# A nanobody against the Enterococcus YopX protein domain-containing protein

Target sequence: MKNKKVKIEIIKDVYWEDWGTMRKVFKKGWIGWVDAHYEGDNLESVSGESPIFKGVSDVIWDDCYKVLGN

Starting nanobody, numbered sequentially along the chain: QVQLVESGGGLVQAGGSLRLSCAASGRTFGIHKIGWFRQAPGKEREFVAAIYLRGGRTYYADSVKGRFTISRDNAKNTVYLQMNSLKPEDTAVYYCAATSSIEGVDDISAYDYWGQGTQVTVSS

Here is the predicted structure of the unmutated complex.
Amino acid sequence: MKNKKVKIEIIKDVYWEDWGTMRKVFKKGWIGWVDAHYEGDNLESVSGESPIFKGVSDVIWDDCYKVLGN
Amino acid sequence: QVQLVESGGGLVQAGGSLRLSCAASGRTFGIHKIGWFRQAPGKEREFVAAIYLRGGRTYYADSVKGRFTISRDNAKNTVYLQMNSLKPEDTAVYYCAATSSIEGVDDISAYDYWGQGTQVTVSS
Repeated sequence: MKNKKVKIEIIKDVYWEDWGTMRKVFKKGWIGWVDAHYEGDNLESVSGESPIFKGVSDVIWDDCYKVLGN
Repeated sequence: QVQLVESGGGLVQAGGSLRLSCAASGRTFGIHKIGWFRQAPGKEREFVAAIYLRGGRTYYADSVKGRFTISRDNAKNTVYLQMNSLKPEDTAVYYCAATSSIEGVDDISAYDYWGQGTQVTVSS
């Protein structure tokens, strides 16, 4: 119950640091399910595995996605 | 697969300093955190410090705060533990460890990759 998935759309390319190199890990337009992290009733953050770099997961920047309906 | 190799351990007088190194190789992009743990004779392995590889945030056990500093050199894929003001109770085998989990910064069970360990002995 606490590990809820949400469906999101990436609205801006997401970059994560790889030992000083910035790598594109999600492309704008990607739609998929990610882990949702709540504080109280508020969605605090989301995290998920990159569709581009298998095995690489982290928090996705708030300004880079929108939550899609239920 | 990730490989971790520690170095820099040795014998030092109380009040002295040592710098440990942890060289990482293999599929390192999938690693979220690298941390240091230590195990003194007759004691369980305990958390010392960790660094988040994205953004460089650090976290320390209370017993080492203000004395130890974790850092890294991106060009060398190496994490350092600078140990200052060493005490005899810091004597232990120090292990570098890595995890792909975004949770559990100080949770030993979250760390999947481990180095061989390097001995630190602090004489009184």

All structures and binding effects described here, however plausible, were computed rather than measured.

## The surface around target Trp19

The first candidate carried I34T. In the starting design, which was the incumbent (the best design so far), Ile34 of the binder's CDR1 loop rested against target Trp19. Status of I34T: predicted affinity diminished versus the incumbent. The candidate could not be placed reliably on the target. Threonine is smaller and more polar than isoleucine, and probably made a poorer partner for tryptophan's indole ring.

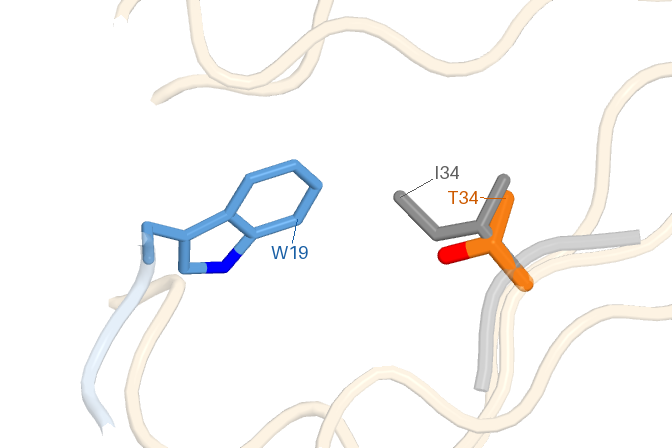
I34T beside target Trp19, with the old side chain in gray, the new one in orange and target residues in blue. Only one of the repeated predictions is pictured each time, with dashes for its possible hydrogen bonds; the text follows the consensus of the predictions, so the two can differ.

The next candidate combined I34R+R54Y. Binder Ile34 touched target Trp19, while Arg54 in CDR2 lay against target Trp16, Glu17 and Asp58, hydrogen-bonded to the Ser57 backbone and formed a salt bridge with Asp58. Predicted affinity after I34R+R54Y: greatly reduced. No dependable binding geometry emerged. Tyrosine cannot form a salt bridge, and arginine put a charge into a nonpolar contact, so either substitution could have been responsible.

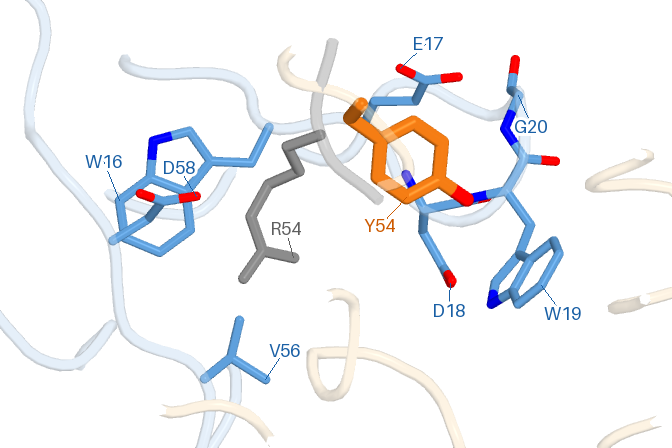
R54Y laid onto the earlier design's pose, near target Trp16, Glu17 and Asp58.

In H32N+I34L, both substitutions fell in CDR1, where His32 had hydrogen-bonded to target Asp58 and Ile34 had met target Trp19. The short version: better predicted binding, and this candidate became the incumbent. Asn32 bonded to the target's Ser57 backbone, and Leu34 kept the Trp19 contact. Elsewhere, binder Tyr52 gained a hydrogen bond to Asp58, framework Val79 reached Trp19, and Arg54 traded its packing against target Glu17 for a bond to that residue's backbone. The pair may have let the loops settle more favorably, though neither substitution was tested alone.

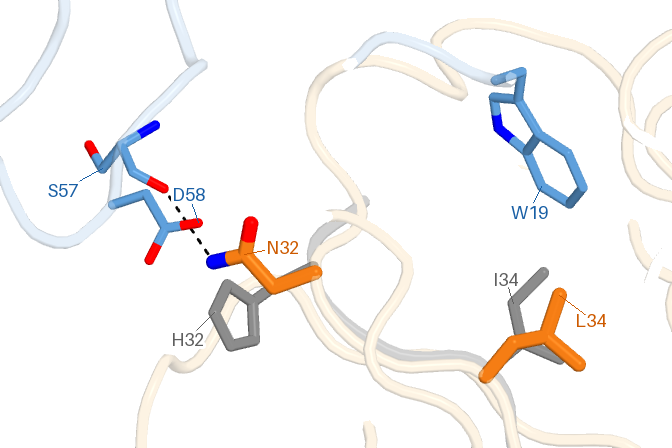
H32N+I34L with target Trp19, Ser57 and Asp58.

T28D altered a CDR1 threonine that also leaned on target Trp19. Status of T28D: predicted affinity fell far below the incumbent's. The modelled complex was too uncertain to interpret. Aspartate lacks threonine's methyl group and brings a negative charge toward a stretch that includes target Glu17 and Asp18, which may explain the loss.

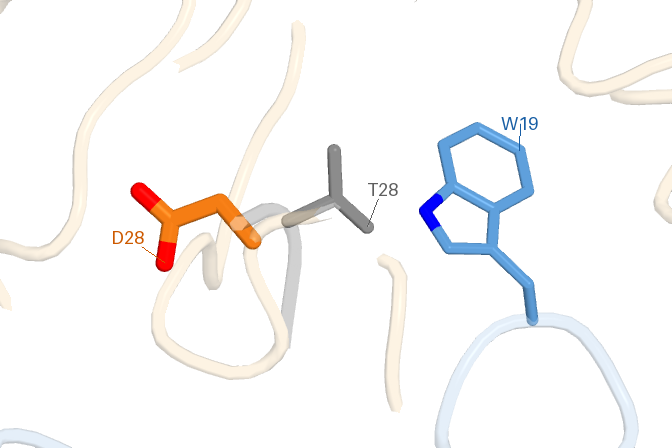
T28D next to target Trp19.

L53Y replaced another neighbor of target Trp19, Leu53 in CDR2. Expected affinity after L53Y: sharply reduced. The binder no longer had a well-defined position. Aromatic rings often pair well with tryptophan, but this site may have lacked room for a larger, more rigid side chain.

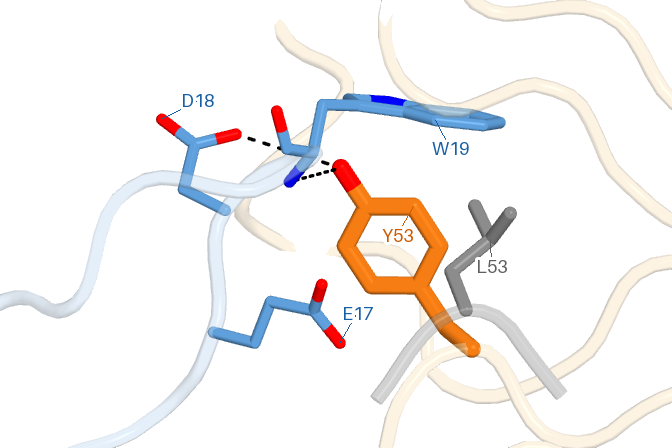
L53Y near target Glu17, Asp18 and Trp19.

## CDR1 and its neighboring loops

N32H+T99S restored the original histidine in place of Asn32, which bonded to the target's Ser57 backbone, and changed CDR3 Thr99, which had no steady target contact. The short version: binding was predicted to be much worse. No trustworthy complex was obtained. Histidine had been compatible with the starting interface, so the contacts alone do not explain this. It may have fitted poorly alongside Leu34, or Thr99 may have supported the loops from within.

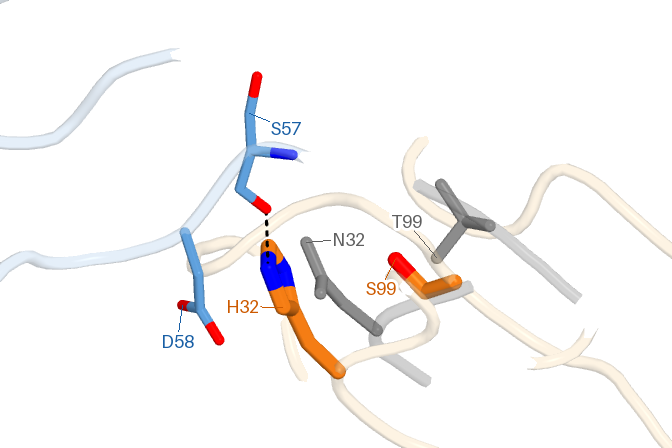
N32H+T99S, shown with target Ser57 and Asp58.

F29Y+E103D made two conservative substitutions. Binder Phe29 sat among target Trp16, Asp18, Arg23, Val25, Phe53 and Val56, whereas Glu103 in CDR3 only grazed target His37. Status of the pair: computed affinity dropped steeply versus the incumbent. The candidate's placement was unresolved. A hydroxyl can be costly in a snug, partly nonpolar pocket, making Tyr29 the likelier cause, although Asp103 could not be cleared.

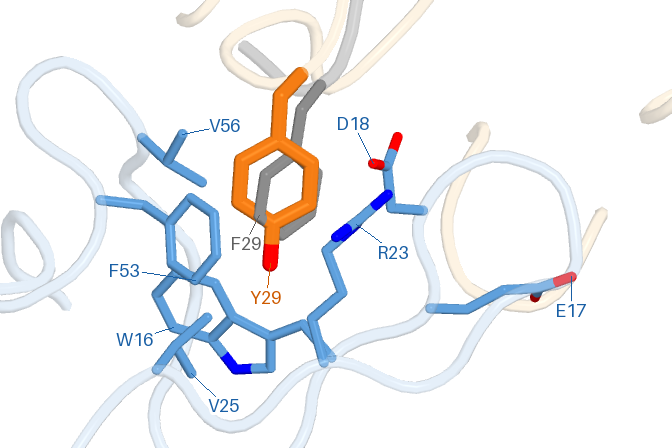
F29Y among target Trp16, Asp18, Arg23, Val25, Phe53 and Val56.

G30Y+N32W put large aromatic residues into CDR1. Gly30 had brushed target Gly55 and Val56, and Asn32 had bonded to the target's Ser57 backbone. Predicted affinity after G30Y+N32W: much reduced. There was no reliable arrangement from which to read new contacts. The rings may have crowded a loop that ran close to the target's main chain, and tryptophan was unlikely to reproduce asparagine's hydrogen bond.

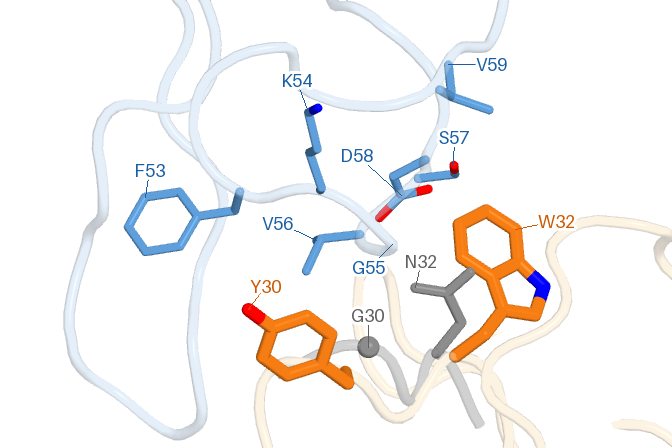
G30Y+N32W along the target segment from Phe53 to Val59.

T28S+G55F changed binder Thr28, which lay against target Trp19, and binder Gly55 in CDR2, whose backbone hydrogen-bonded to target Glu17. The short version: binding was predicted to be far weaker. How the candidate would sit on the target remained unclear. Serine removed a methyl group beside the indole, while phenylalanine may have distorted a turn that relied on glycine's flexibility. Their effects could not be separated.

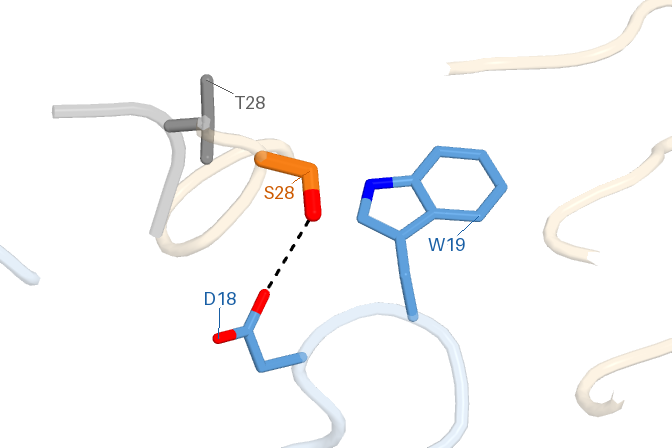
T28S beside target Asp18 and Trp19.

F29R+G30L replaced binder Phe29, in its pocket by target Val25, Phe53 and Val56, together with Gly30, which lightly touched target Gly55 and Val56. Status of F29R+G30L: predicted affinity greatly diminished versus the incumbent. No convincing complex formed in the model. Arginine would have brought a charge into that pocket, close to the target's own Arg23. This was a plausible cause, though the effect of Leu30 alone was unknown.

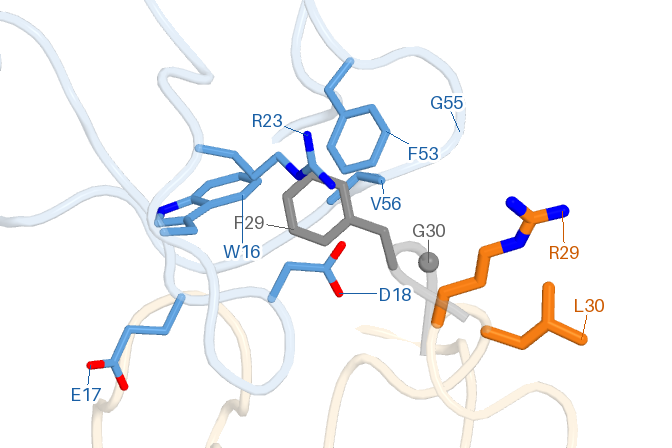
F29R+G30L near target Trp16, Arg23, Phe53, Gly55 and Val56.

T28P+N32D returned to the binder's Thr28 contact with target Trp19 and its Asn32 bond to the target's Ser57 backbone. Modelled affinity after T28P+N32D: strongly reduced. The binding orientation was again uncertain. Proline restricts the backbone and may have reshaped CDR1. Aspartate resembles asparagine in size, but its side chain cannot normally donate a hydrogen bond, and its charge would have approached target Asp58.

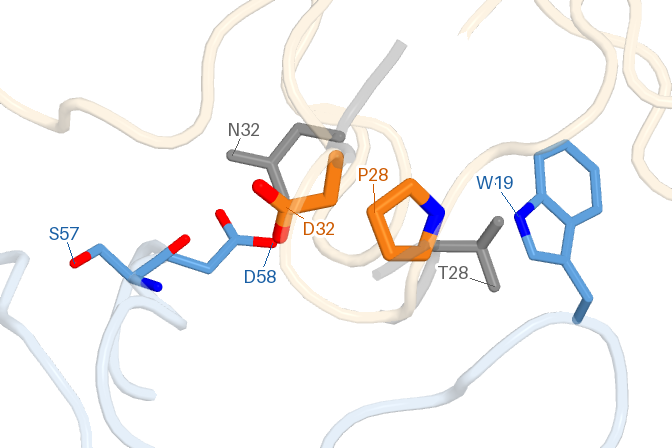
T28P+N32D with target Trp19, Ser57 and Asp58.

## The loops around target Asp58

G30I+I102L changed both CDR1 and CDR3. Gly30 had made only glancing contact with target Gly55 and Val56, while Ile102 lay against target His37, Asp58 and Val59. The short version: binding was expected to improve, so this candidate took over as the incumbent. Ile30 now rested on target Gly55, and Leu102 kept only the Asp58 contact. Binder Arg54 regained its packing against target Glu17 and its bond to the Ser57 backbone, and framework Asn74 bonded to Glu17. Meanwhile, binder Phe29 lost target Trp16, Leu34 lost Trp19, and Tyr52 lost its bond to Asp58. Isoleucine may have usefully covered the exposed backbone of target Gly55, but the gain belonged to the pair.

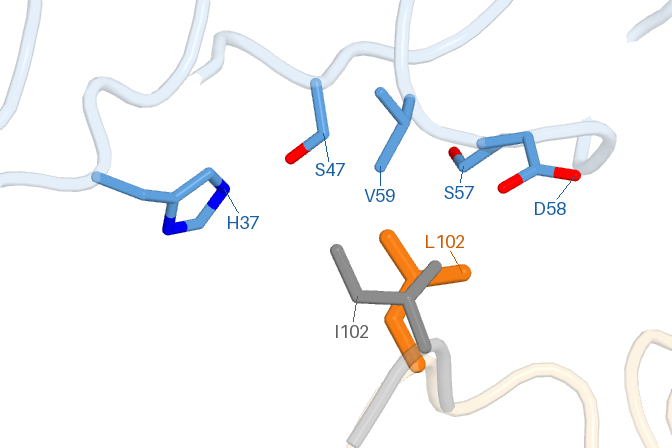
I102L near target His37, Asp58 and Val59.

F29R+R54Y replaced two extensively engaged binder residues. Phe29 touched target Asp18, Arg23, Val25, Phe53 and Val56, and Arg54 lay along target Trp16, bonded to the Glu17 and Ser57 backbones and paired with Asp58. Status of F29R+R54Y: expected affinity fell far short of the incumbent's. The candidate found no clear seat on the target. Swapping the ring and the charge probably left each site with unsuitable chemistry.

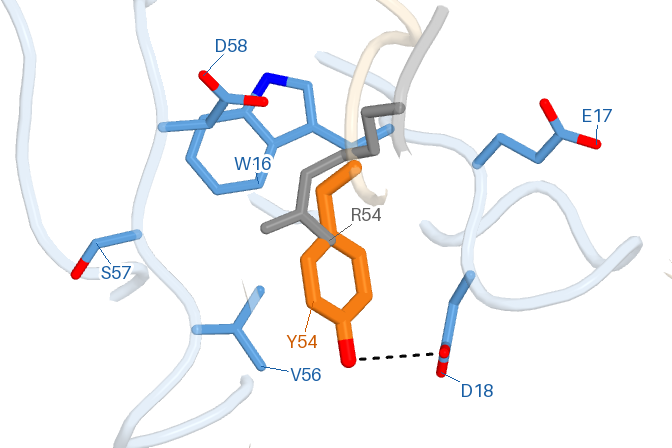
R54Y among target Trp16, Glu17, Ser57 and Asp58.

L53A trimmed the CDR2 leucine that touched target Trp19. Predicted affinity after L53A: about unchanged, and the incumbent stayed. Ala53 only skimmed target Glu17, while binder Leu34 regained contact with Trp19, perhaps compensating. Together with L53Y, this suggested that position 53 tolerated losing bulk much more readily than gaining it.

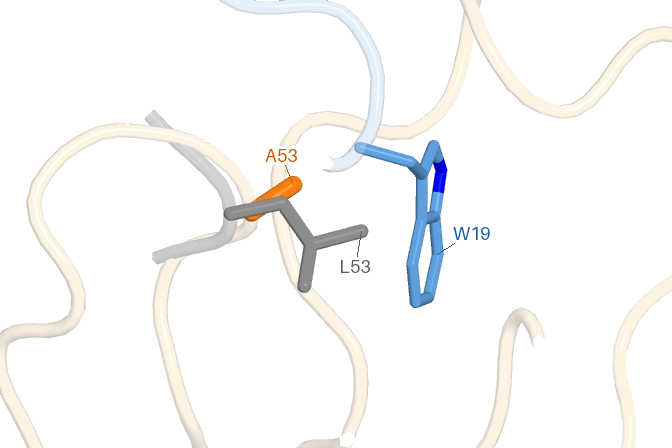
L53A beside target Trp19.

I30S+L102E put polar residues where binder Ile30 had covered target Gly55 and Leu102 had met target Asp58. The short version: much worse predicted binding. Ser30 made only faint contact with target Gly55 and Val56, and Glu102 placed its negative charge close to Asp58. Binder Arg54 lost its bond to the Ser57 backbone, although Phe29 recovered target Trp16 and binder Gly55 bonded to target Glu17. Charge repulsion and reduced packing probably outweighed those gains.

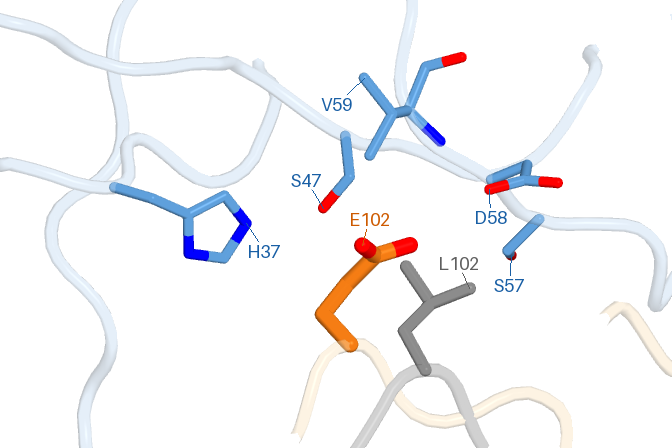
L102E near target His37, Ser57, Asp58 and Val59.

R54V+L102K removed binder Arg54, with its backbone bonds and its salt bridge to target Asp58, and put lysine in place of Leu102, which touched the same aspartate. Status of R54V+L102K: computed affinity diminished greatly versus the incumbent. The resulting complex was poorly defined. Valine has neither the reach nor the polar groups of arginine, and a positive charge offered from CDR3 apparently did not make up for it.

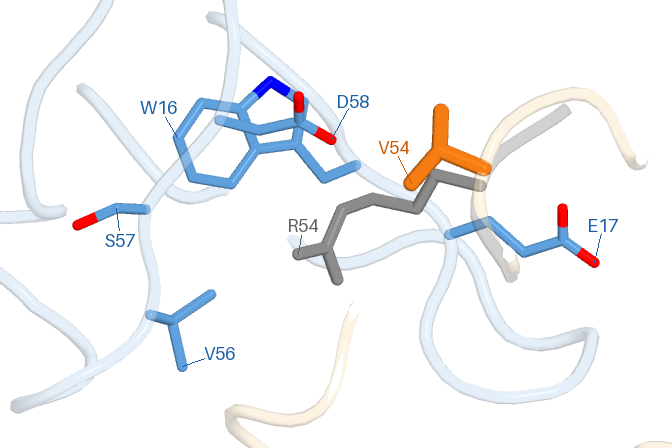
R54V laid onto the earlier design's pose, near target Trp16, Glu17, Ser57 and Asp58.

F29Y+L102Y introduced tyrosine at binder Phe29, in the pocket by target Val25, Phe53 and Val56, and at Leu102, beside target Asp58. Predicted affinity after F29Y+L102Y: heavily reduced. No credible placement was found. Tyr29 had now featured in large losses with different partners, strengthening the suspicion that the pocket disfavored a hydroxyl, although Tyr102 might also have been too bulky.

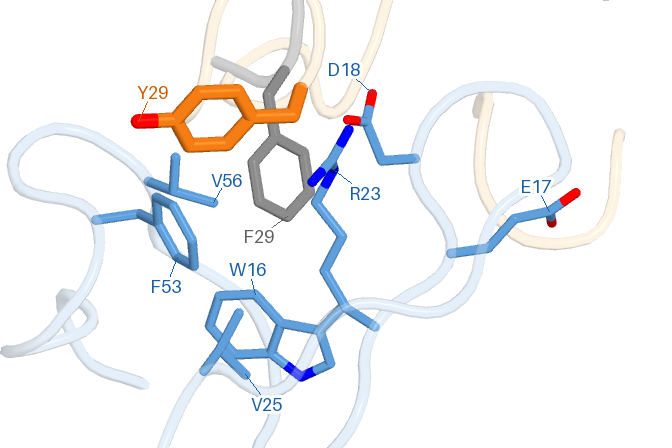
F29Y surrounded by target Trp16, Asp18, Arg23, Val25, Phe53 and Val56.

S100L changed a CDR3 serine that had no steady contact with the target. The short version: binding was predicted to be better, and the candidate became the incumbent. Leu100 had no steady target contact either. However, binder Leu34 returned to target Trp19, and Tyr52 both leaned on and hydrogen-bonded to target Asp58, while Arg54's packing and Asn74's bond with target Glu17 were lost. The benefit was presumably indirect, perhaps from leucine steadying the binder's loops.

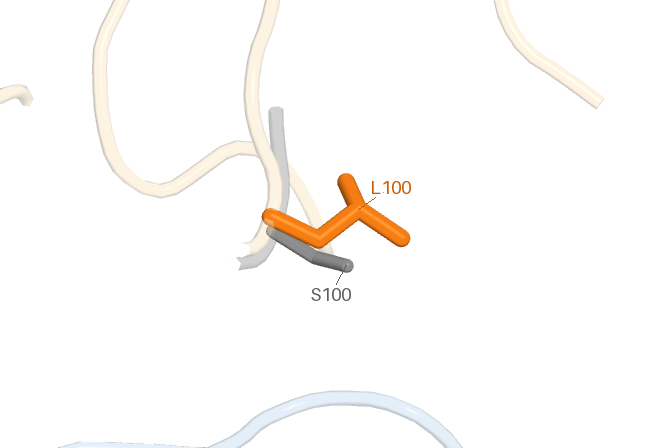
S100L, with no target residue close enough to be drawn.

## The whole interface

The best design overall carried G30I+H32N+I34L+S100L+I102L and was predicted to bind far better than the starting nanobody, with a confidently modelled interface.

Final sequence: QVQLVESGGGLVQAGGSLRLSCAASGRTFIINKLGWFRQAPGKEREFVAAIYLRGGRTYYADSVKGRFTISRDNAKNTVYLQMNSLKPEDTAVYYCAATLSLEGVDDISAYDYWGQGTQVTVSS

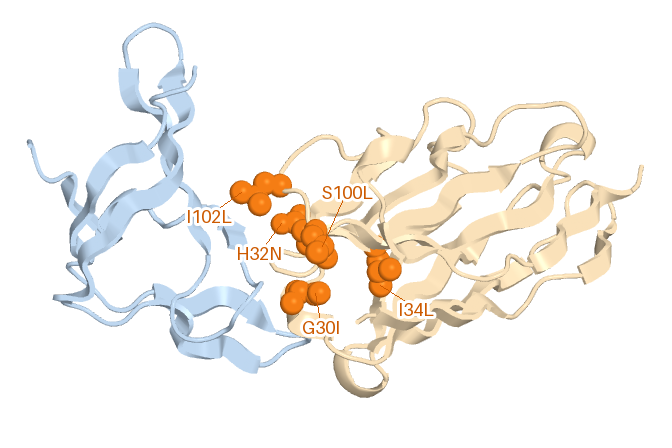
The whole final complex, with the target in pale blue, the binder in pale orange and side chains that differ from the start as orange spheres.

The predictions favor surrounding target Trp19 with uncharged side chains of modest size: binder Thr28, Leu34 and Leu53, supported by framework Asn74, Asn77 and Val79. Position 34 appears to need a hydrophobic residue, while position 53 can shrink to alanine. Aspartate at 28, threonine at 34 and tyrosine at 53 each lowered predicted affinity on their own.

They also favor keeping binder Phe29 in the pocket lined by target Asp18, Arg23, Val25, Phe53 and Val56, and binder Arg54 against target Trp16, Ser57 and Asp58. Every candidate that replaced either did much worse, though always with a second substitution present. Binder Tyr52 adds a hydrogen bond to target Asp58, Arg72 forms a salt bridge with Glu17, and Arg27 bonds to the Lys54 backbone.

Around these anchors, the predictions favor aliphatic residues in the binder: Ile30 over target Gly55, Leu102 against target Asp58 and Val59, and Leu100 outside the direct interface. Asn32 arrived in a favorable pair, though it had no evident contact in the final model. On the more tentative evidence of paired substitutions, they disfavor extra aromatic bulk in CDR1, a hydroxyl or charge at position 29, and acidic side chains near target Asp58.